# Editing a nanobody against D-ribose pyranase

The target is bacterial D-ribose pyranase, an enzyme that interconverts the ring forms of ribose. The site is a mostly helical surface with neighbouring loops. The binder is a nanobody of 118 residues.

Target sequence: MKKAALINSHISGVIAEMGHTERLTIVDAGFPVGDQVKRIDLALKKDVPRFMETLEAVLTELQVEEVTIANETKESNPVFYEEILSCLKKHNPKIHIREVIHENLKLEAAKSKAIVRTGEYTPFANVILKSGVVF

Starting nanobody: QVQLVESGGGLVQAGGSLRLSCAASGSIASSISMGWYRQAPGKQRDFLAVILKGGSTTYADSVKGRFTISRDNAKNTAYLQMNSLKVEDTAVYYCAAYLRRPTRADYWGQGTQVTVSS

Computed backbone of the complex, before any changes:
Amino acid sequence: MKKAALINSHISGVIAEMGHTERLTIVDAGFPVGDQVKRIDLALKKDVPRFMETLEAVLTELQVEEVTIANETKESNPVFYEEILSCLKKHNPKIHIREVIHENLKLEAAKSKAIVRTGEYTPFANVILKSGVVF
Amino acid sequence: QVQLVESGGGLVQAGGSLRLSCAASGSIASSISMGWYRQAPGKQRDFLAVILKGGSTTYADSVKGRFTISRDNAKNTAYLQMNSLKVEDTAVYYCAAYLRRPTRADYWGQGTQVTVSS
């Protein structure tokens, strides 16, 4: 069995292939995932899996240098927004934070190596994670 | 059960300052996440500031630099220091508490009126 917290084979495989500046996006259940990007669909039912537990598992293996998050996340769900940033800063205190309007986040997410869809029902629960280096 | 009581609202001249308090009472084990919102007449309730149980804060862009959220964990009280007040800051100010989920406030205060005159 895998010894680390992240056991999902599809996410683990994508992370293992990612180089510097390549992106992995984690989204809520309502996020439109286009046909031109790899879809890793974890959603089982409402709020399963939740966004935060998915993010926490990914961050055990992916070195993140920059996060992109929507302005609407902060405006609509400020405690949730701050929990996301606090989690990311715990893993990388020097993380660069980009805020964009949700419509631009959707366009940028389509350029990711994969989009991980959670069952999260919170609106605007979406982040684009840009890979850093461990060296 | 948790009850939230706001205080410190009132009438103030533009350019002035006010400090709002929100006391949380009831069975609260330790720190909770707390926030401040406001609602002007005819408008939707707007986010202003939140402080997490760990002390992290975030602010709406419209008030960043003028408003400061803080907390006193011993009293389960959150504060909103409002400086350089503008007429546009006139609203009812609401305290919120987040106990179960970060995405929905579990409790709201009754609100306190802040009126900024020119």

All structures and outcomes here are computed predictions, and real binding may differ. Residues are numbered sequentially along each chain, without an antibody numbering scheme.

At the start, the binder's CDR2 lies against the target helix carrying Pro78, Val79 and Glu82, while CDR3 reaches target Phe80 and Thr122. Each variant is made from the best design so far, the incumbent, and compared with it.

## Tyrosine 98 to tryptophan, arginine 100 to serine, proline 102 to tyrosine

Predicted outcome: gain of affinity. The pose shifts. Pro102 lay against target Val79, Phe80 and Glu83; Tyr102 instead meets Arg50, Met52, Phe80 and Glu120, with a backbone hydrogen bond to Thr122. Trp98 adds target Pro78 to its Val79 contact, and Ser100 only grazes Val79. Binder Arg101 moves away from target Arg50 and swaps its salt bridge from Asp47 to Glu83. Broader aromatic packing plausibly helps, though no edit is isolated. All three are kept.

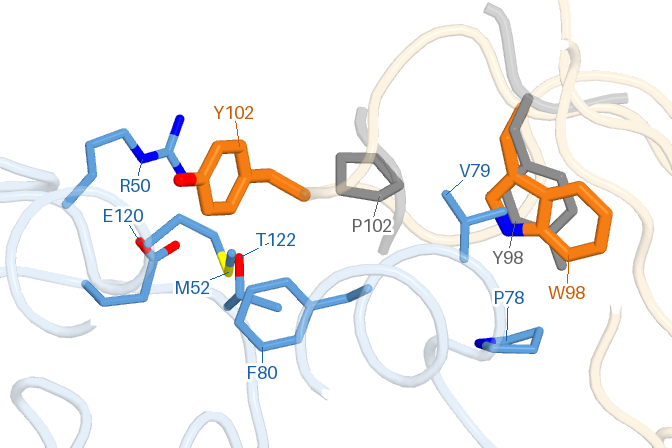
Proline 102 to tyrosine and tyrosine 98 to tryptophan near target Met52, Val79 and Phe80, with the old binder overlaid on the new pose (old side chains gray, new orange, target blue). These views use one predicted model apiece and draw its polar contacts as dashes; a bond that most other predictions lack is treated as absent in the text.

## Threonine 58 to glutamate, serine 100 to isoleucine, tyrosine 102 to arginine

These edits give a much worse predicted binder, with no reliable pose to inspect. Glu58 would put negative charge where threonine hydrogen-bonds to target Glu82, and Arg102 would put positive charge beside target Arg50. Either repulsion could contribute. The incumbent stays.

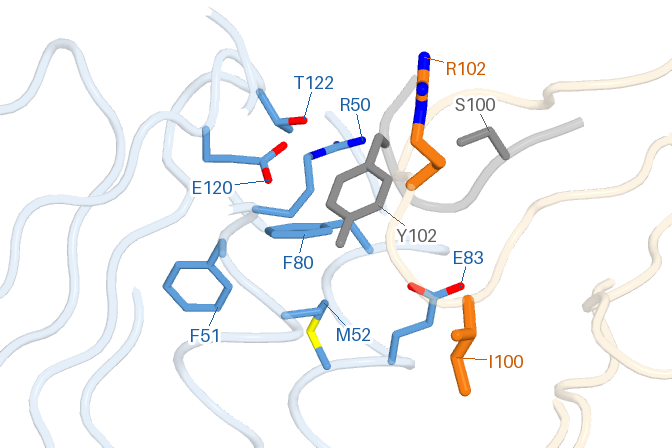
Tyrosine 102 to arginine and serine 100 to isoleucine, with target Arg50, Met52 and Phe80.

## Threonine 57 to alanine, arginine 101 to valine

This pair tightens the modelled hold on the target. Val101 gives up arginine's salt bridge to target Glu83 and its Met52 contact, but gains Val79 and a backbone hydrogen bond to Asn77. Ala57, like threonine, only brushes target Glu82. New hydrogen bonds join binder Tyr59 to target Lys74 and binder Tyr102 to the target's Met52 backbone. A compact nonpolar residue at 101 may let the loop seat better. This becomes the incumbent.

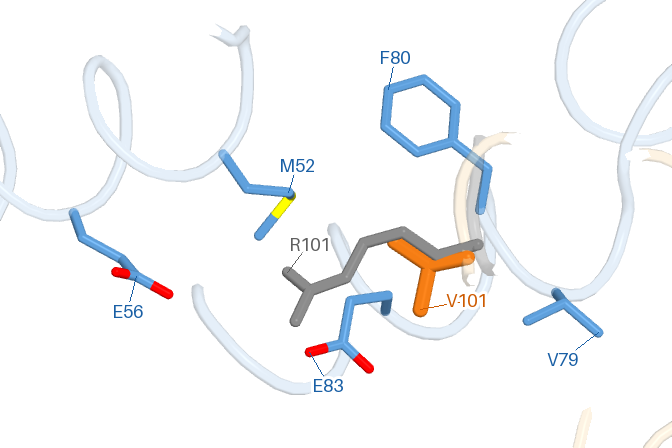
Arginine 101 to valine beside target Val79, Phe80 and Glu83.

## Lysine 53 to arginine, glycine 54 to threonine, valine 101 to isoleucine

Predicted outcome: essentially no change in affinity. Binder positions 53 and 54 make no lasting target contact before or after. Ile101 repeats valine's contacts, so its extra carbon seems to add little. The edits are not kept.

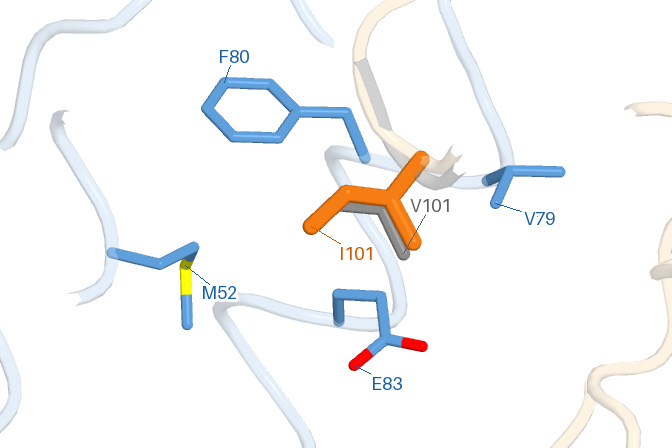
Valine 101 to isoleucine beside target Val79, Phe80 and Glu83.

## Alanine 57 to phenylalanine, threonine 58 to tyrosine, arginine 104 to threonine

The prediction is a far worse binder. Tyr58 leaves target Tyr81 and reaches Glu83 and Ser86, Phe57 finds no stable partner, and position 104 still only skims target Ser76 and Asn77. Binder Ser33 and Leu52 lose target Val79, and binder Val50 loses Pro78. The added rings may lever CDR2 off this nonpolar patch. The incumbent stands.

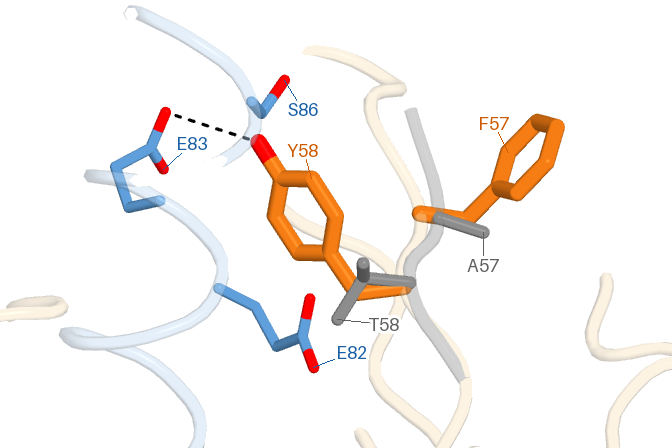
Threonine 58 to tyrosine and alanine 57 to phenylalanine near target Glu82, Glu83 and Ser86, with the old binder overlaid on the new pose.

## Serine 33 to glutamate, valine 50 to aspartate

These edits leave the predicted hold much looser, and no dependable pose emerges. Both original residues touch target Val79, and binder Val50 also covers Pro78. Burying carboxylates against these hydrocarbon side chains would strip away water with no compensating partner, a likely reason for the loss. Both edits are dropped.

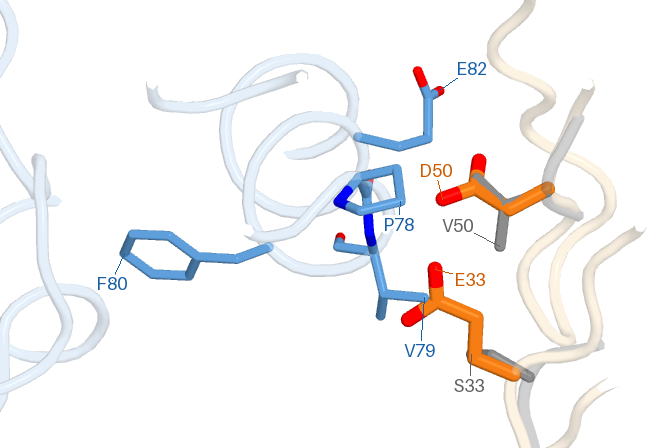
Valine 50 to aspartate and serine 33 to glutamate, overlaid on the earlier pose near target Pro78 and Val79.

## Valine 50 to tyrosine, serine 56 to alanine, alanine 57 to leucine

Predicted outcome: a large loss of affinity. The variant has no convincing placement on the target. Tyrosine may be too bulky for valine's space against target Pro78 and Val79, and Ala56 lacks the hydroxyl that bonds to target Ser86, but the cause remains uncertain. The incumbent stays.

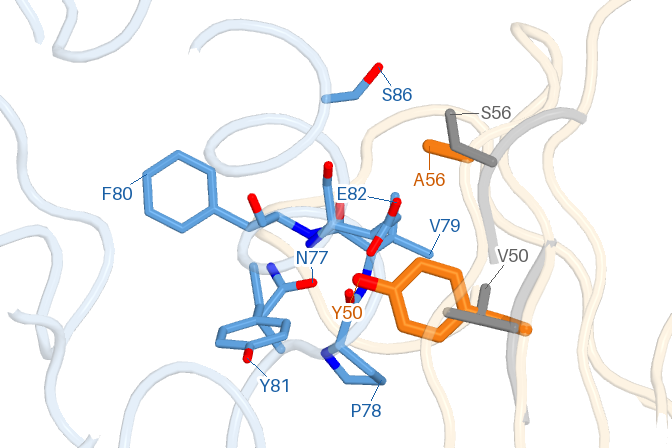
Valine 50 to tyrosine and serine 56 to alanine, overlaid on the earlier pose near target Pro78, Val79 and Ser86.

## Serine 56 to histidine, alanine 57 to serine, tyrosine 59 to threonine

This variant is expected to bind far worse. His56 preserves the hydrogen bond to target Ser86, Ser57 still brushes Glu82, and Thr59 keeps the backbone bond to Lys74. Binder Asp61 comes near the like-charged target Glu99, but the contacts do not explain so large a drop. Nothing is carried forward.

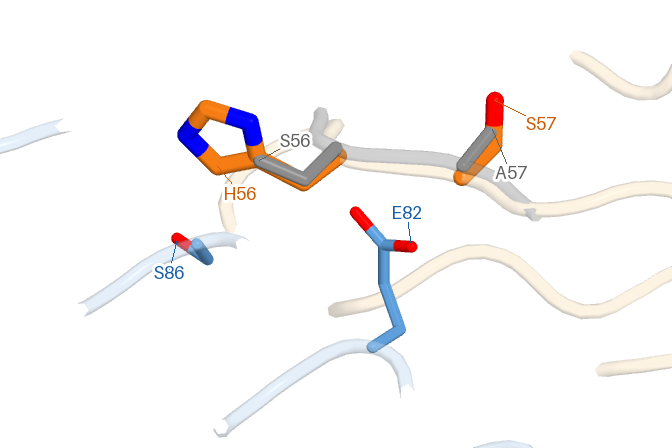
Serine 56 to histidine and alanine 57 to serine beside target Glu82 and Ser86.

## Isoleucine 32 to valine, serine 33 to alanine, threonine 103 to serine

These edits tighten the computed hold. Ala33 meets target Val79 as serine did, and losing the hydroxyl may suit that nonpolar neighbour. Position 32 stays off the interface. Ser103 only grazes target Asn77, where threonine made a backbone hydrogen bond, and binder Leu52 loses Val79, so the contacts give no clear reason for the gain. This becomes the incumbent.

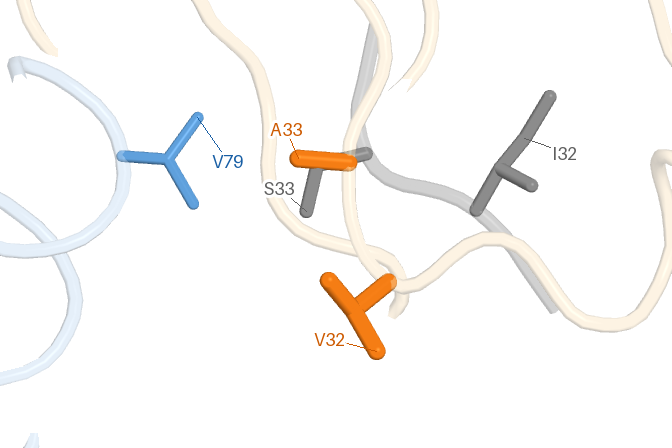
Serine 33 to alanine and isoleucine 32 to valine, with target Val79.

## Serine 31 to isoleucine, serine 56 to glycine, arginine 104 to glutamine

Predicted outcome: gain of affinity. Gly56 gives up serine's hydrogen bond to target Ser86, but binder Ala57 and Thr58 now both hydrogen-bond to Glu82, perhaps because glycine lets CDR2 settle closer. Gln104 bonds to the backbone of target Ser76, which arginine only skimmed. Position 31 remains out of contact. The credit cannot be divided, and all three edits are kept.

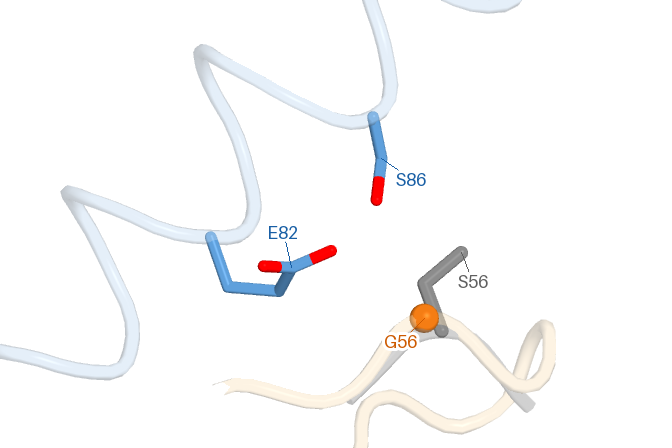
Serine 56 to glycine beside target Glu82 and Ser86.

## Tyrosine 59 to threonine, tyrosine 102 to aspartate, serine 103 to arginine

The result is a much worse predicted binder. Asp102 forms a salt bridge with target Arg50, but sits near Asp47 and abandons Met52, Phe80, Glu120 and Thr122. Thr59 loses its backbone bond to target Lys74, and Arg103 loses the one Ser103 makes to Asn77 in the incumbent. One charge pair apparently cannot replace so much contact. The incumbent stands.

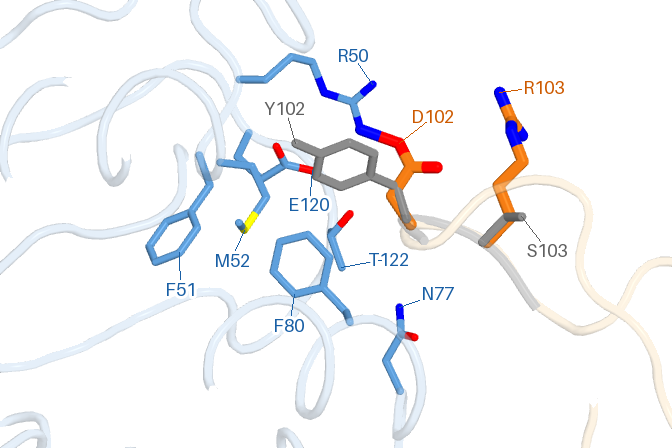
Tyrosine 102 to aspartate and serine 103 to arginine near target Arg50, Met52 and Asn77.

## Alanine 57 to histidine, tyrosine 102 to tryptophan

This pair greatly loosens the modelled hold. His57 retains the backbone bond to target Glu82. Trp102 touches the same residues as tyrosine but loses its hydrogen bonds to target Met52 and Thr122, and the binder's backbone bonds to Lys74 and Asn77 also disappear. The larger ring may displace the loop. Neither edit is kept.

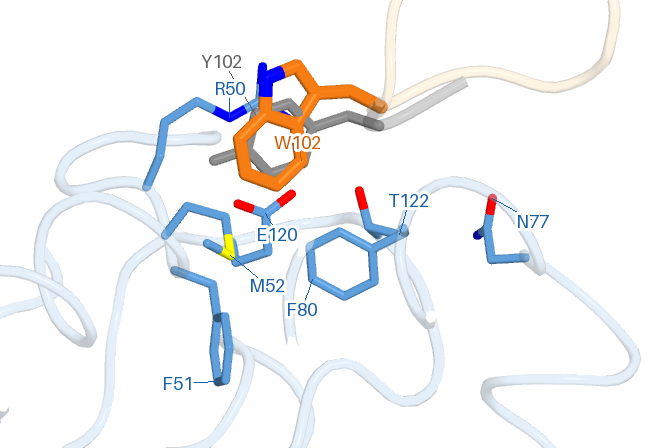
Tyrosine 102 to tryptophan among target Arg50, Met52, Phe80 and Thr122.

## Valine 50 to proline, threonine 58 to isoleucine, tyrosine 102 to histidine

Predicted outcome: a steep loss of affinity. Pro50 still covers target Pro78 and Val79, though proline may strain the binder's strand. Ile58 gains target Pro78 but cannot make threonine's hydrogen bond to Glu82. His102 keeps tyrosine's packing without its bond to the target's Met52 backbone. These missing polar links may contribute. The incumbent stays.

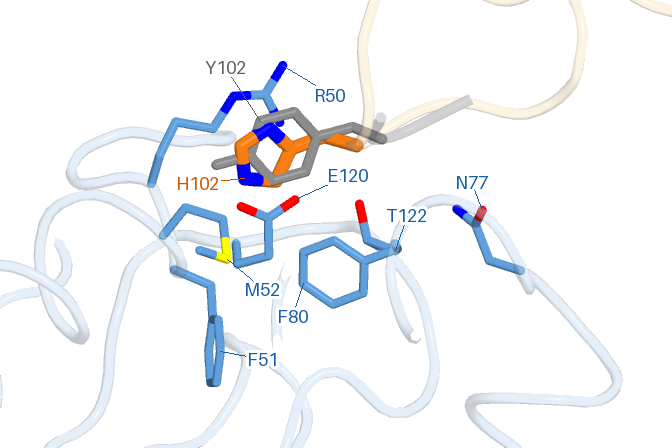
Tyrosine 102 to histidine among target Arg50, Met52, Phe80 and Thr122.

## Leucine 52 to valine, glycine 56 to aspartate, serine 103 to threonine

The variant is modelled as a far worse binder. Asp56 hydrogen-bonds to target Ser86 but presses negative charge against Glu82, and binder Ala57 loses its backbone bond there. Val52 keeps leucine's contact with target Glu82, while Thr103 loses the backbone bond to Asn77. Earlier incumbents carry Thr103, so repulsion at 56 is the likelier cause. The edits are dropped.

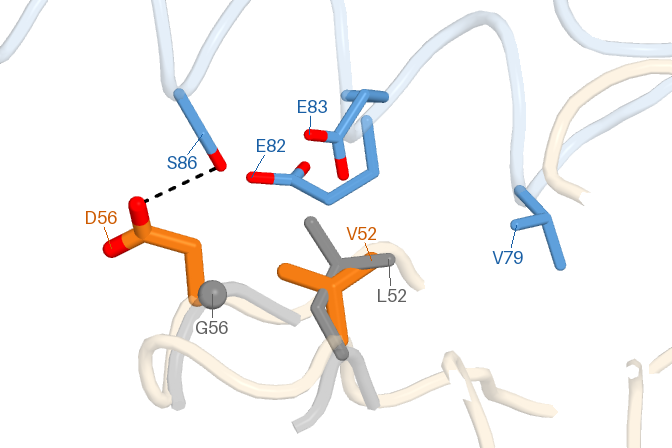
Leucine 52 to valine and glycine 56 to aspartate near target Glu82 and Ser86.

## Leucine 52 to phenylalanine, threonine 58 to valine, tyrosine 102 to phenylalanine

These edits leave the expected hold far looser. Phe52 reaches target Val79, but binder Ala33 and Val50 lose it. Val58 loses target Lys74 and the hydrogen bond to Glu82. Phe102 retains only its packing on target Met52 and the backbone bond to Thr122. Two edits each remove a hydroxyl, suggesting that these groups help position the loops. The incumbent stands.

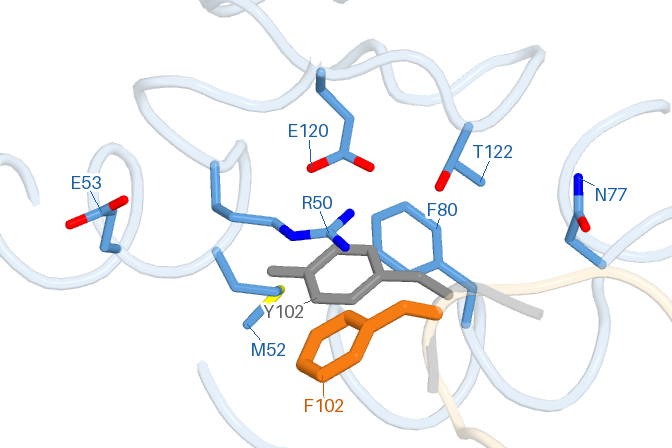
Tyrosine 102 to phenylalanine near target Arg50, Met52, Phe80 and Thr122.

## The best design and what the target wants

The best design is the incumbent completed by the edits at 31, 56 and 104. It is predicted to bind far better than the start, with a confidently modelled interface.

Final nanobody: QVQLVESGGGLVQAGGSLRLSCAASGSIASIVAMGWYRQAPGKQRDFLAVILKGGGATYADSVKGRFTISRDNAKNTAYLQMNSLKVEDTAVYYCAAWLSVYSQADYWGQGTQVTVSS

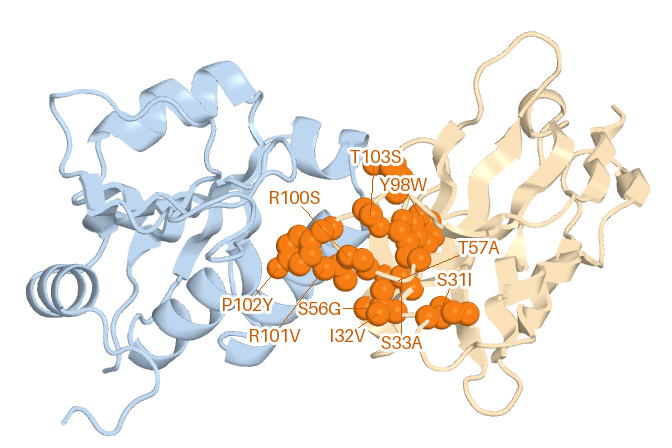
The whole final complex, with the target pale blue, the binder pale orange and side chains that differ from the start as orange spheres.

The predictions favor nonpolar cover for target Pro78 and Val79: compact binder residues at 33, 50 and 101, alongside Trp98 and framework Phe47. They favor tyrosine at 102, its ring against target Arg50, Met52, Phe80 and Glu120 and its hydroxyl available to the Met52 backbone. Along target Glu82 they favor Leu52, small residues at 56 and 57, and a hydrogen-bonding threonine at 58. Binder Tyr59 and Asp61 hold target Lys74, while Val101, Ser103 and Gln104 hydrogen-bond to target Asn77 and Ser76.

Every variant replacing Val50, Thr58 or Tyr102 is predicted to be far worse, though always alongside other edits. The predictions disfavor charge against the nonpolar patch, acids beside target Glu82, extra bulk at binder positions 56 to 58, and trading the ring at 102 for a salt bridge.